# Side-chain replacements in a minibinder against SlmA

The target is the nucleoid occlusion factor SlmA from Mycobacteriales.

Target sequence: MKASTPARCTTGRHDHTPMSSLRQEANTQGVTSAPPADAVLDAARTEFERHGMRRANMDAIARRAGVSRRTLYRRFPTKEALFEHLIEAECLLIFGQLAVAANGQDAQGAIVECFTLAMRLITENRLAGTIIENEPELVIGLNTPSGDKAIVRASALVATSLRHSGVTMPDEAVLAVSEILVRLVGSLLTNRAGVLDITDTVAVRRYAQTYLARMVW

Starting binder: SKMEKFAKFMMLLFFMAIENAKKNGDEDFIVVMLYAFLAAGVVAGLAGNAIAAGKTTIKEFVEDLVKLTPDEDDKKAIRKTYKEFLKEEKEE

A model of the two together, with the target as the first chain:
């Protein structure tokens, strides 16, 4: 496993601390607002959307962005580093959108609004669609030690969030509902079969109101 | 703002989870990213509201997250992330 070579943009990031640089960019952009336009990230998004991670080409990204290969590699030493940064930027944007959707909501309202928006963002996001379609190992990965840990970690995060959302449920119920939510969302991302059409926002909202919101009290 | 600080903490926690997954293998990395992404969204909606309203704090959230996390290595990672978050706040 290779330590990331530091990425640097032309405006003076330190090139020996790539994860610090990525966190610094996230911190300066703010999580509740749209990020500034970035030609390299836009070009990378297009390339990854079209070709997936494995076939994406750094030279093509540089050409599309209108930067030299040297400039691109100074910011992002590897294709993997660029992809990771793009995904992190996407997560910041989505986190901000979900926070806005939940603003002023009680726990039940936040579940409804966040579930509804999350399903729409997942179904409308071309990068996510390409990852899901070109990474069939997602289903296989759920049955690995890493997949087991991811479910447990996500469940703990959701449980803690429920506990701080004003619900009065005991810890046992909070943990149980959290696992249900995590497994439901994960299943819907990887397998669209069933009675709920996640591309139908009206149906998704009604589903969340009828079934998901009632699990918290 | 309190929400911005919480979002920064959550992103640090997310990045720490990604780094740990990469040490286990590239194919598992995508699964970890998927679940970390889903959890971040739900956390933003549920805990973010309470923190923004001043009903709880990031410190209290971290304390309960550690309590509700069964794995000792994960507890250590969460505490480490919180220390890094506090350090970054002082540098701002």
């Amino acid at each position: 496993m290779k330590a990331s070579t530091p990425a640097r943009c032309t405006t003076g990031r330190h090139d020996h601390t790539p994860m610090s640089s990525l966190r610094q960019e996230a911190n300066t952009q703010g999580v509740t607002s749209a990020p500034p336009a970035d030609a390299v990230l836009d070009a990378a998004r297009t390339e990854f959307e079209r070709h997936g991670m494995r076939r994406a080409n750094m030279d093509a990204i540089a050409r599309r962005a209108g930067v030299s290969r040297r400039t691109l590699y100074r910011r992002f030493p590897t294709k993997e580093a660029l992809f990771e940064h793009l995904i992190e930027a996407e997560c910041l944007l989505i986190f901000g959108q979900l926070a806005v959707a939940a603003n002023g909501q009680d726990a039940q309202g936040a579940i409804v609004e966040c579930f509804t928006l999350a399903m729409r963002l997942i179904t409308e996001n071309r990068l996510a669609g390409t990852i899901i379609e070109n990474e069939p190992e997602l289903v296989i990965g759920l049955n690995t030690p890493s997949g087991d840990k991811a479910i447990v970690r996500a469940s703990a995060l959701v449980a803690t969030s429920l506990r701080h959302s004003g619900v009065t449920m005991p810890d046992e119920a909070v943990l149980a509902v959290s696992e249900i939510l995590v497994r439901l969302v994960g299943s819907l991302l990887t397998n669209r079969a069933g009675v709920l059409d996640i591309t139908d926002t009206v149906a998704v909202r009604r589903y969340a109101q009828t079934y998901l919101a009632r699990m918290v009290w | 703002s309190k929400m911005e600080k919480f979002a920064k903490f959550m992103m640090l926690l997310f990045f720490m989870a990604i780094e740990n997954a990469k040490k286990n293998g590239d194919e598992d990395f995508i699964v970890v990213m998927l679940y970390a992404f889903l959890a971040a969204g739900v956390v933003a909606g549920l805990a973010g509201n309470a923190i923004a309203a001043g009903k709880t704090t990031i410190k209290e959230f971290v304390e309960d997250l550690v309590k509700l996390t069964p794995d000792e290595d994960d507890k250590k990672a969460i505490r480490k992330t919180y220390k890094e978050f506090l350090k970054e706040e002082k540098e701002e």

All structures and binding effects here are computed, and none is measured.

## K to N at position 8

The binder's K8, in helix 1, has no steady contact with the target. In this design, the replacement is predicted to leave the binder about as sticky as the starting sequence, our first incumbent. The asparagine only grazes target N27, so probably little is at stake in swapping these polar side chains. The incumbent stays.

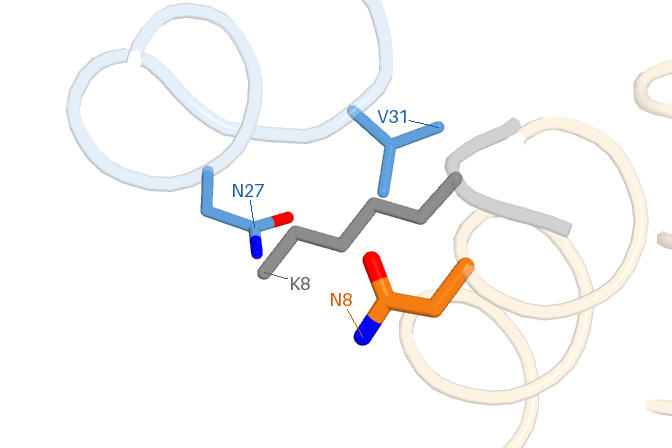
K to N at position 8 near target N27 and V31, with the old side chain gray, the new one orange and target residues blue. Dashes in these pictures mark polar contacts in a single prediction; the text follows the consensus of the predictions, so the two can differ.

## E to I at position 19, A to N at position 50

Binder E19 in helix 1 has no regular partner, while A50 in helix 2 brushes target H164. Together the replacements reduce predicted affinity and are dropped. I19 makes no lasting contact, and N50 hydrogen-bonds to the backbone of target H164, while binder L46 loses target S165. The larger residue at 50 may disturb nearby packing, though either replacement could be responsible.

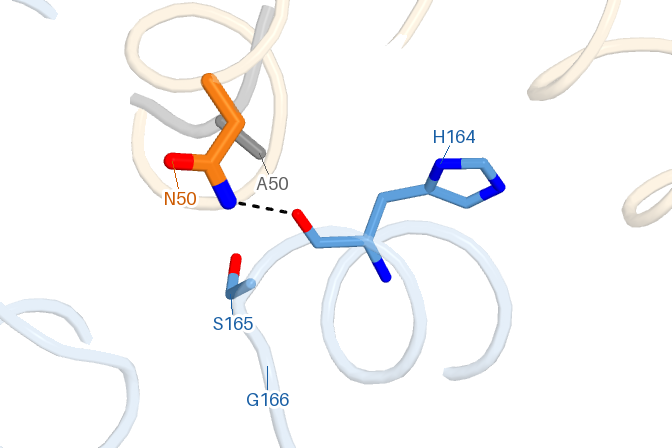
A to N at position 50, with target H164, S165 and G166.

## Y to W at position 35

Binder Y35, in helix 2, nestles among target L142, A150, I151, A154, V182 and G186. What tryptophan does to modelled binding, relative to the incumbent, is essentially nothing. The binder shifts, and W35 keeps these partners except I151 and A154. This largely nonpolar pocket seems to accept a bigger ring without rewarding it, so tyrosine stays.

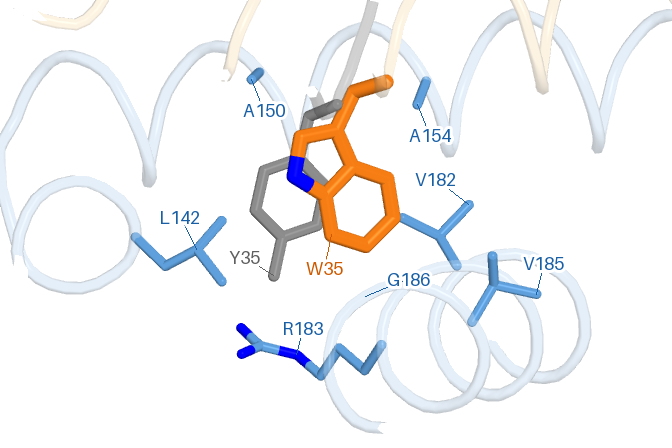
Y to W at position 35, with target residues including L142, A150, V182 and G186.

## E to D at position 92

E92 ends the binder chain and has no settled contact with SlmA. My read on the prediction: probably no real difference. D92 finds no partner either, as one might expect when a free terminal side chain shortens but keeps its charge. The incumbent is unchanged.

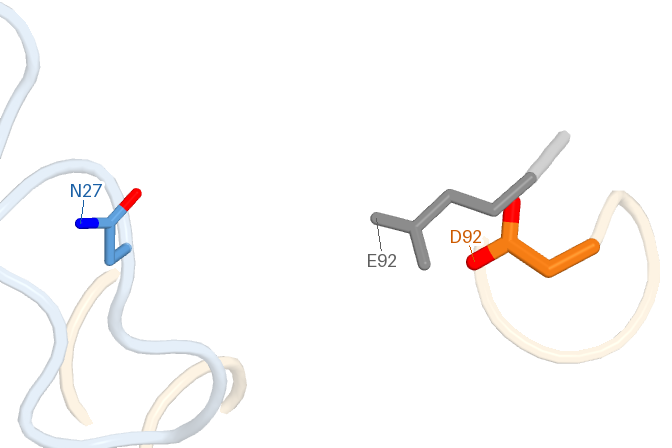
E to D at position 92, with target N27.

## D to E at position 74

Binder D74, in helix 4, lies against target R153 and forms a salt bridge with it. The replacement renders the binder no more or less sticky in the model. E74 preserves both interactions in a shifted pose, suggesting that the flexible arginine can meet either acid. D74 is retained.

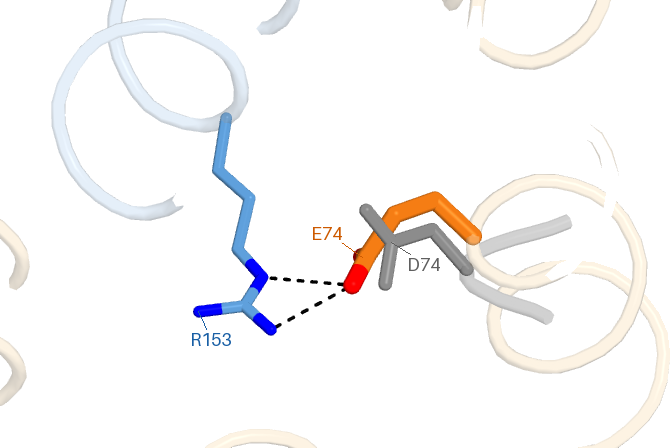
D to E at position 74, with target R153.

## A to T at position 50, F to L at position 61

Binder A50 lightly touches target H164, and F61 in helix 3 rests on target T160 and H164. The double replacement greatly reduces predicted affinity and is discarded. The pose moves, with T50 contacting target H164 and S165 and hydrogen-bonding to the H164 backbone. L61 keeps H164 but loses T160. Losing the broad aromatic face, crowding at 50, or both could account for the drop.

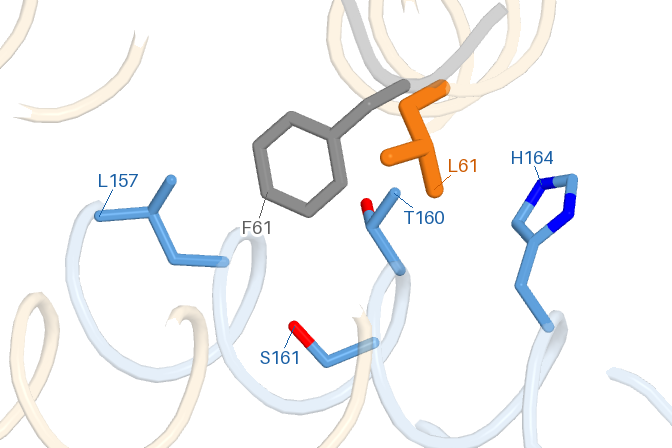
F to L at position 61, with target L157, T160, S161 and H164.

## V to L at position 31

Binder V31, early in helix 2, sits against target L138 and G141. Leucine does essentially nothing to computed binding. It keeps both partners and reaches target L142, while binder D64 loses its packing against target R163. The extra nonpolar contact may be offset by such small rearrangements, and valine stays.

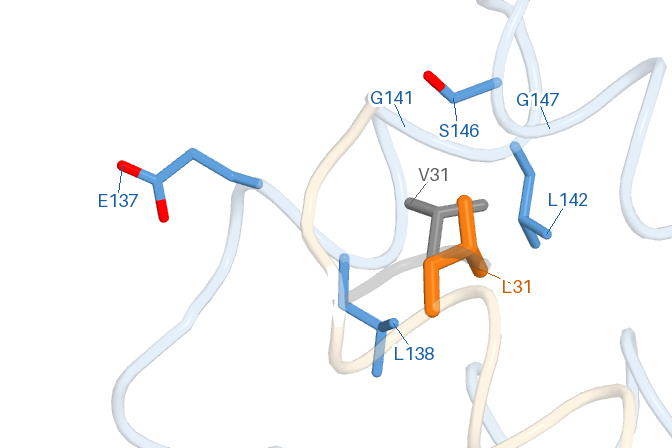
V to L at position 31, with target residues including L138, G141 and L142.

## K to R at position 23, Y to I at position 35

Binder K23 in helix 1 has no stable partner, whereas Y35 fills the target pocket around L142, A150 and V182. My read: probably no real change in predicted affinity, so the incumbent holds. R23 remains unengaged, and I35 only skims the pocket. The binder shifts, and its K22 gains a salt bridge to target E88, which may compensate. For all its contacts, the tyrosine appears replaceable.

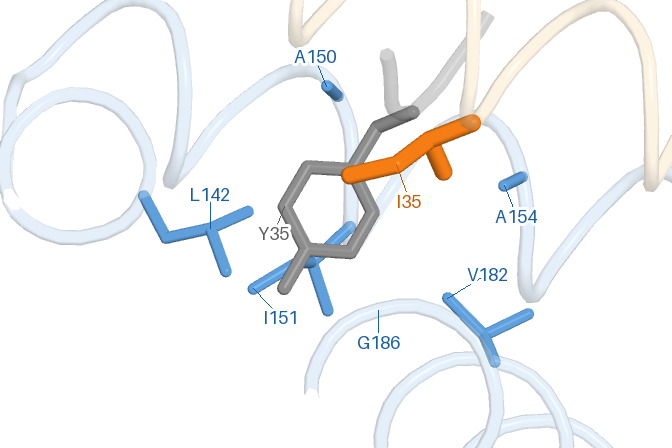
Y to I at position 35, with target L142, A150, I151, A154, V182 and G186.

## K to I at position 8

The incumbent's K8 has no persistent contact with SlmA. Isoleucine is predicted to make the binder neither more nor less sticky, and is not kept. I8 meets target M19, L22 and R23, but as the pose adjusts, binder F15, I30 and V31 lose target E88, E135 and G141, respectively. It looks like one set of contacts traded for another.

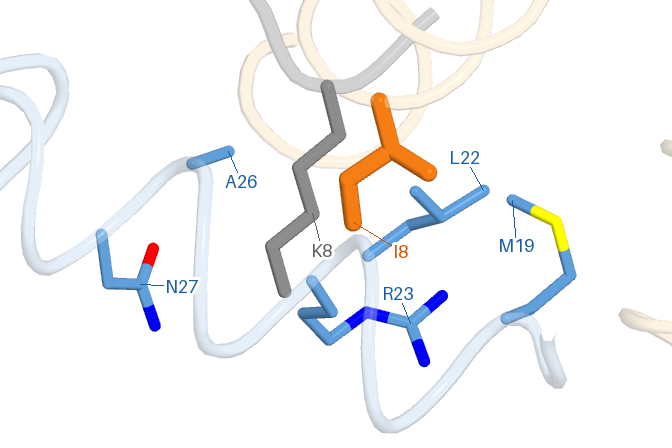
K to I at position 8, with target M19, L22, R23, A26 and N27.

## M to K at position 3

Binder M3, near the start of helix 1, leans on target A99. The replacement enhances predicted affinity, and this design becomes the incumbent. K3 hydrogen-bonds to target N103, a good match for a long side chain with a polar tip. The binder also resettles, bringing its M11, F15 and I18 against target V31, L22 and M19, respectively. The first two of those contacts also appear with W35, without benefit, so the new hydrogen bond is a plausible contributor.

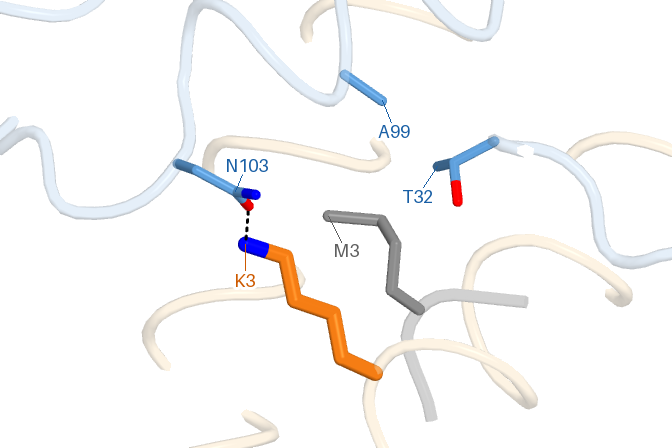
M to K at position 3, with target T32, A99 and N103.

## D to E at position 26, D to N at position 28

In the new incumbent's first loop, D26 hydrogen-bonds to target S146, while D28 touches target G141 and hydrogen-bonds to T144. The pair's effect on modelled binding is essentially nil. E26 has no steady partner, and N28 just reaches target E137. Both hydrogen bonds go, so they may be worth little, perhaps because water can substitute. The aspartates stay.

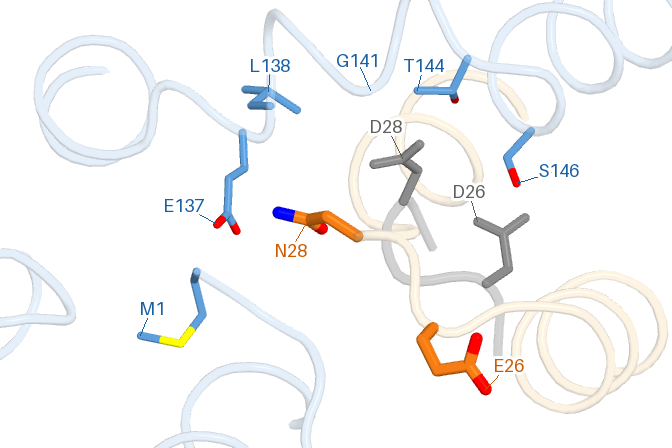
D to E at position 26 and D to N at position 28, with target residues including E137, G141, T144 and S146.

## V to I at position 43, E to P at position 88

Binder V43 in helix 2 contacts target L157 and S161, and binder E88 in helix 4 forms a salt bridge with target R23. My read on the prediction: probably a loss in affinity, so neither is kept. I43 has the same partners as valine, while P88 gives up the salt bridge. Proline also tends to disrupt helices, making it a reasonable suspect, but its effect is not isolated.

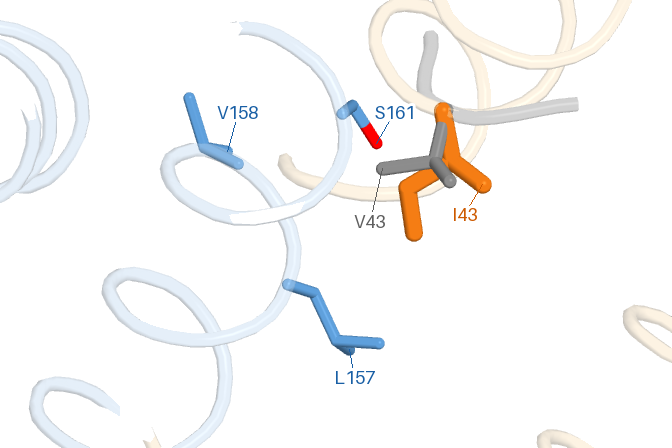
V to I at position 43, with target L157, V158 and S161.

## A to T at position 17, F to A at position 37

Binder A17 in helix 1 has no consistent contact, and F37 in helix 2 presses against target C91, L92 and F95. These replacements render the binder stickier in the model, and both join K3 in the incumbent. T17 reaches target R153, while A37 keeps only C91. Binder M11 gains target A26 and N27, and binder F14 regains target C91. Removing a bulky ring may let helix 1 settle better, or the threonine contact may help. The credit belongs to the pair.

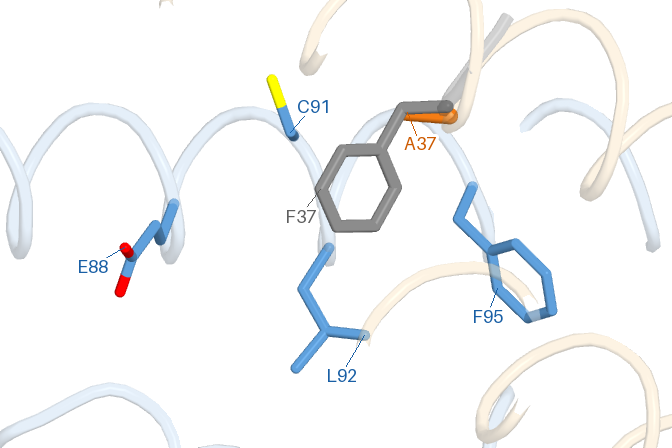
F to A at position 37, with target E88, C91, L92 and F95.

## V to N at position 43, L to F at position 46

On binder helix 2, V43 touches target L157 and S161, and L46 sits among target A107, A110, S161 and S165. The combination is neutral with respect to predicted affinity and is not adopted. N43 hydrogen-bonds to the backbone of target L157, and F46 adds target D106 and L162. Binder F61 loses target H164, however, so gains and losses may cancel.

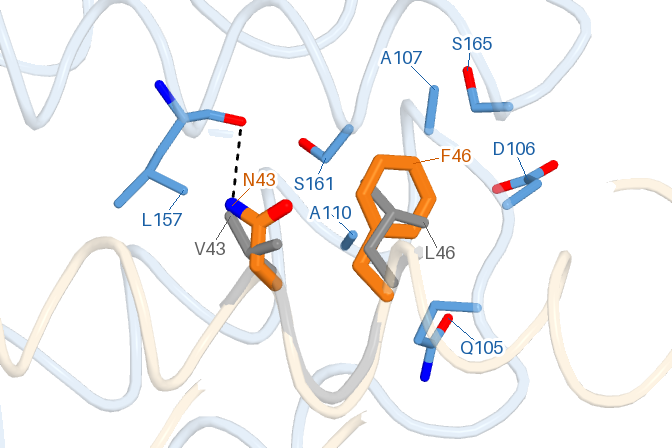
V to N at position 43 and L to F at position 46, with target residues including D106, A107, L157 and S161.

## D to E at position 64

Binder D64, in helix 3, makes a salt bridge with target R163 and a hydrogen bond to H164. Relative to the incumbent, glutamate does next to nothing to computed binding. E64 keeps the salt bridge and loses the hydrogen bond, suggesting that the exact reach of the acid matters little. D64 remains.

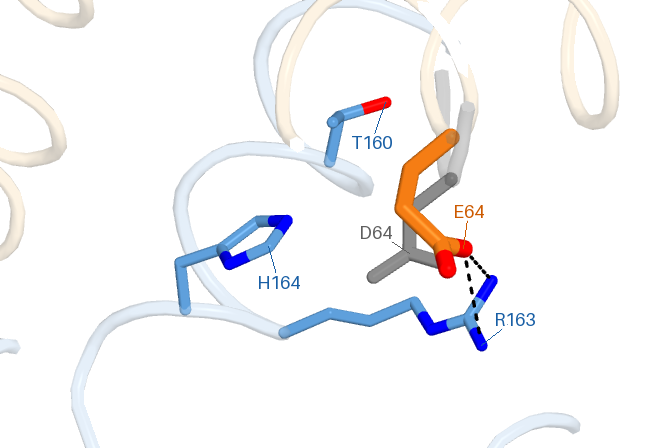
D to E at position 64, with target T160, R163 and H164.

## F to Q at position 15, F to A at position 61

Binder F15 in helix 1 lies against target M19, L22, R23 and L92, while F61 covers target T160 and H164. My read: probably a loss in predicted affinity, and the incumbent stands. Q15 holds no steady contact, and A61 scarcely reaches the old partners. Stripping aromatic packing from two separate patches is the likely cost, though the share of each is unknown.

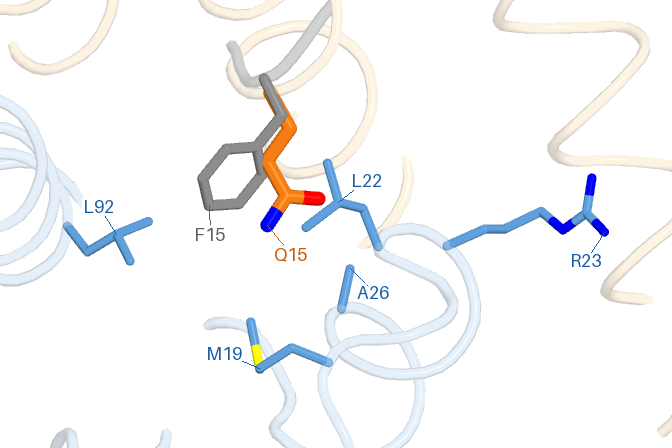
F to Q at position 15, with target M19, L22, R23, A26 and L92.

## D to N at position 28

The binder's loop residue D28 now touches target G141, T144 and S146, with a hydrogen bond to T144. Asparagine leaves the binder about equally sticky in the model. N28 retains only G141, again suggesting that this loop's polar contacts contribute little. The incumbent keeps D28.

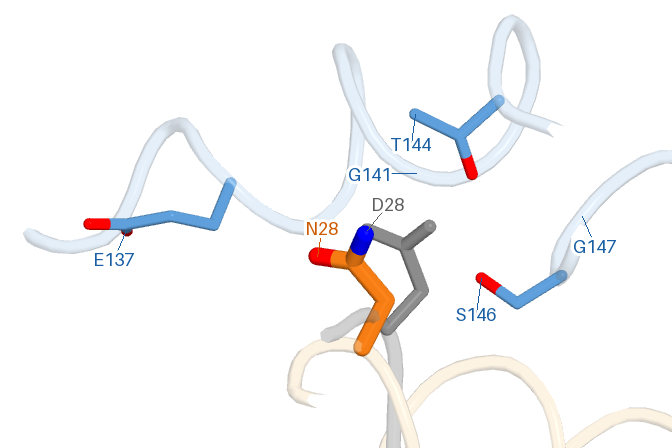
D to N at position 28, with target residues including G141, T144 and S146.

## K to Y at position 8, V to Y at position 43

Binder K8 grazes target N27 and V31, and V43 rests on target L157 and S161. The two replacements sharply reduce predicted affinity and are rejected. Y8 lies against target N27, while Y43 keeps valine's partners and hydrogen-bonds to the L157 backbone. Binder M11 loses target N27 and L92, and binder A47 loses target S161. Either ring might displace neighboring packing, but the contacts do not clearly explain so large a drop.

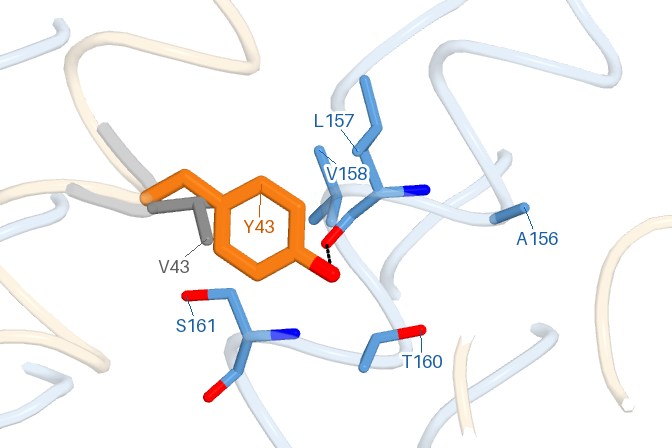
V to Y at position 43, with target A156, L157, V158, T160 and S161.

## The final design and what SlmA wants

The best design carries M to K at position 3, A to T at position 17 and F to A at position 37. Its predicted binding is far better than the starting binder's, and its interface is modelled with confidence.

Final binder: SKKEKFAKFMMLLFFMTIENAKKNGDEDFIVVMLYAALAAGVVAGLAGNAIAAGKTTIKEFVEDLVKLTPDEDDKKAIRKTYKEFLKEEKEE

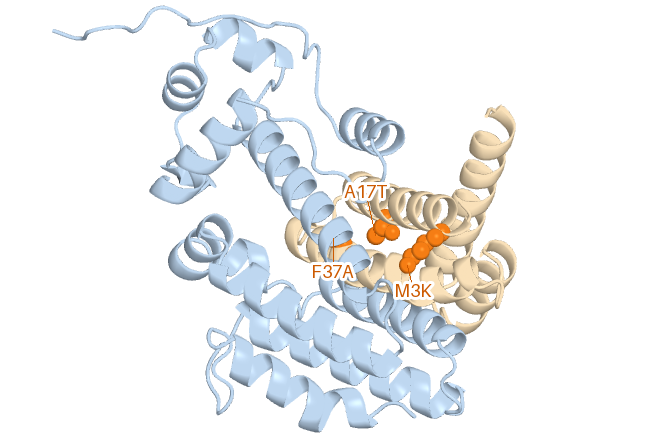
The whole final complex, with the target pale blue, the binder pale orange and side chains that differ from the start as orange spheres.

The predictions favor a broad, mostly nonpolar interface. Binder M11 and F15 cover the target patch around M19, L22, V31 and L92, helix 2 supplies I30, Y35, V43 and L46, and F61 rests on target T160 and H164. Within that frame they favor lysine at 3, within reach of target N103, and threonine at 17 paired with a small alanine at 37. The aromatics at 15 and 61 look worth keeping, although they are only replaced in paired designs.

Either acid serves at binder positions 64 and 74, opposite target R163 and R153. Positions 26, 28, 31 and 35 tolerate the replacements tried, without predicted gain.

The predictions disfavor the combinations that enlarge position 50, put proline at 88, or place tyrosines at both 8 and 43. Several of those designs add a hydrogen bond to the target and still lose predicted affinity, so a new contact needs weighing against the packing it may disturb.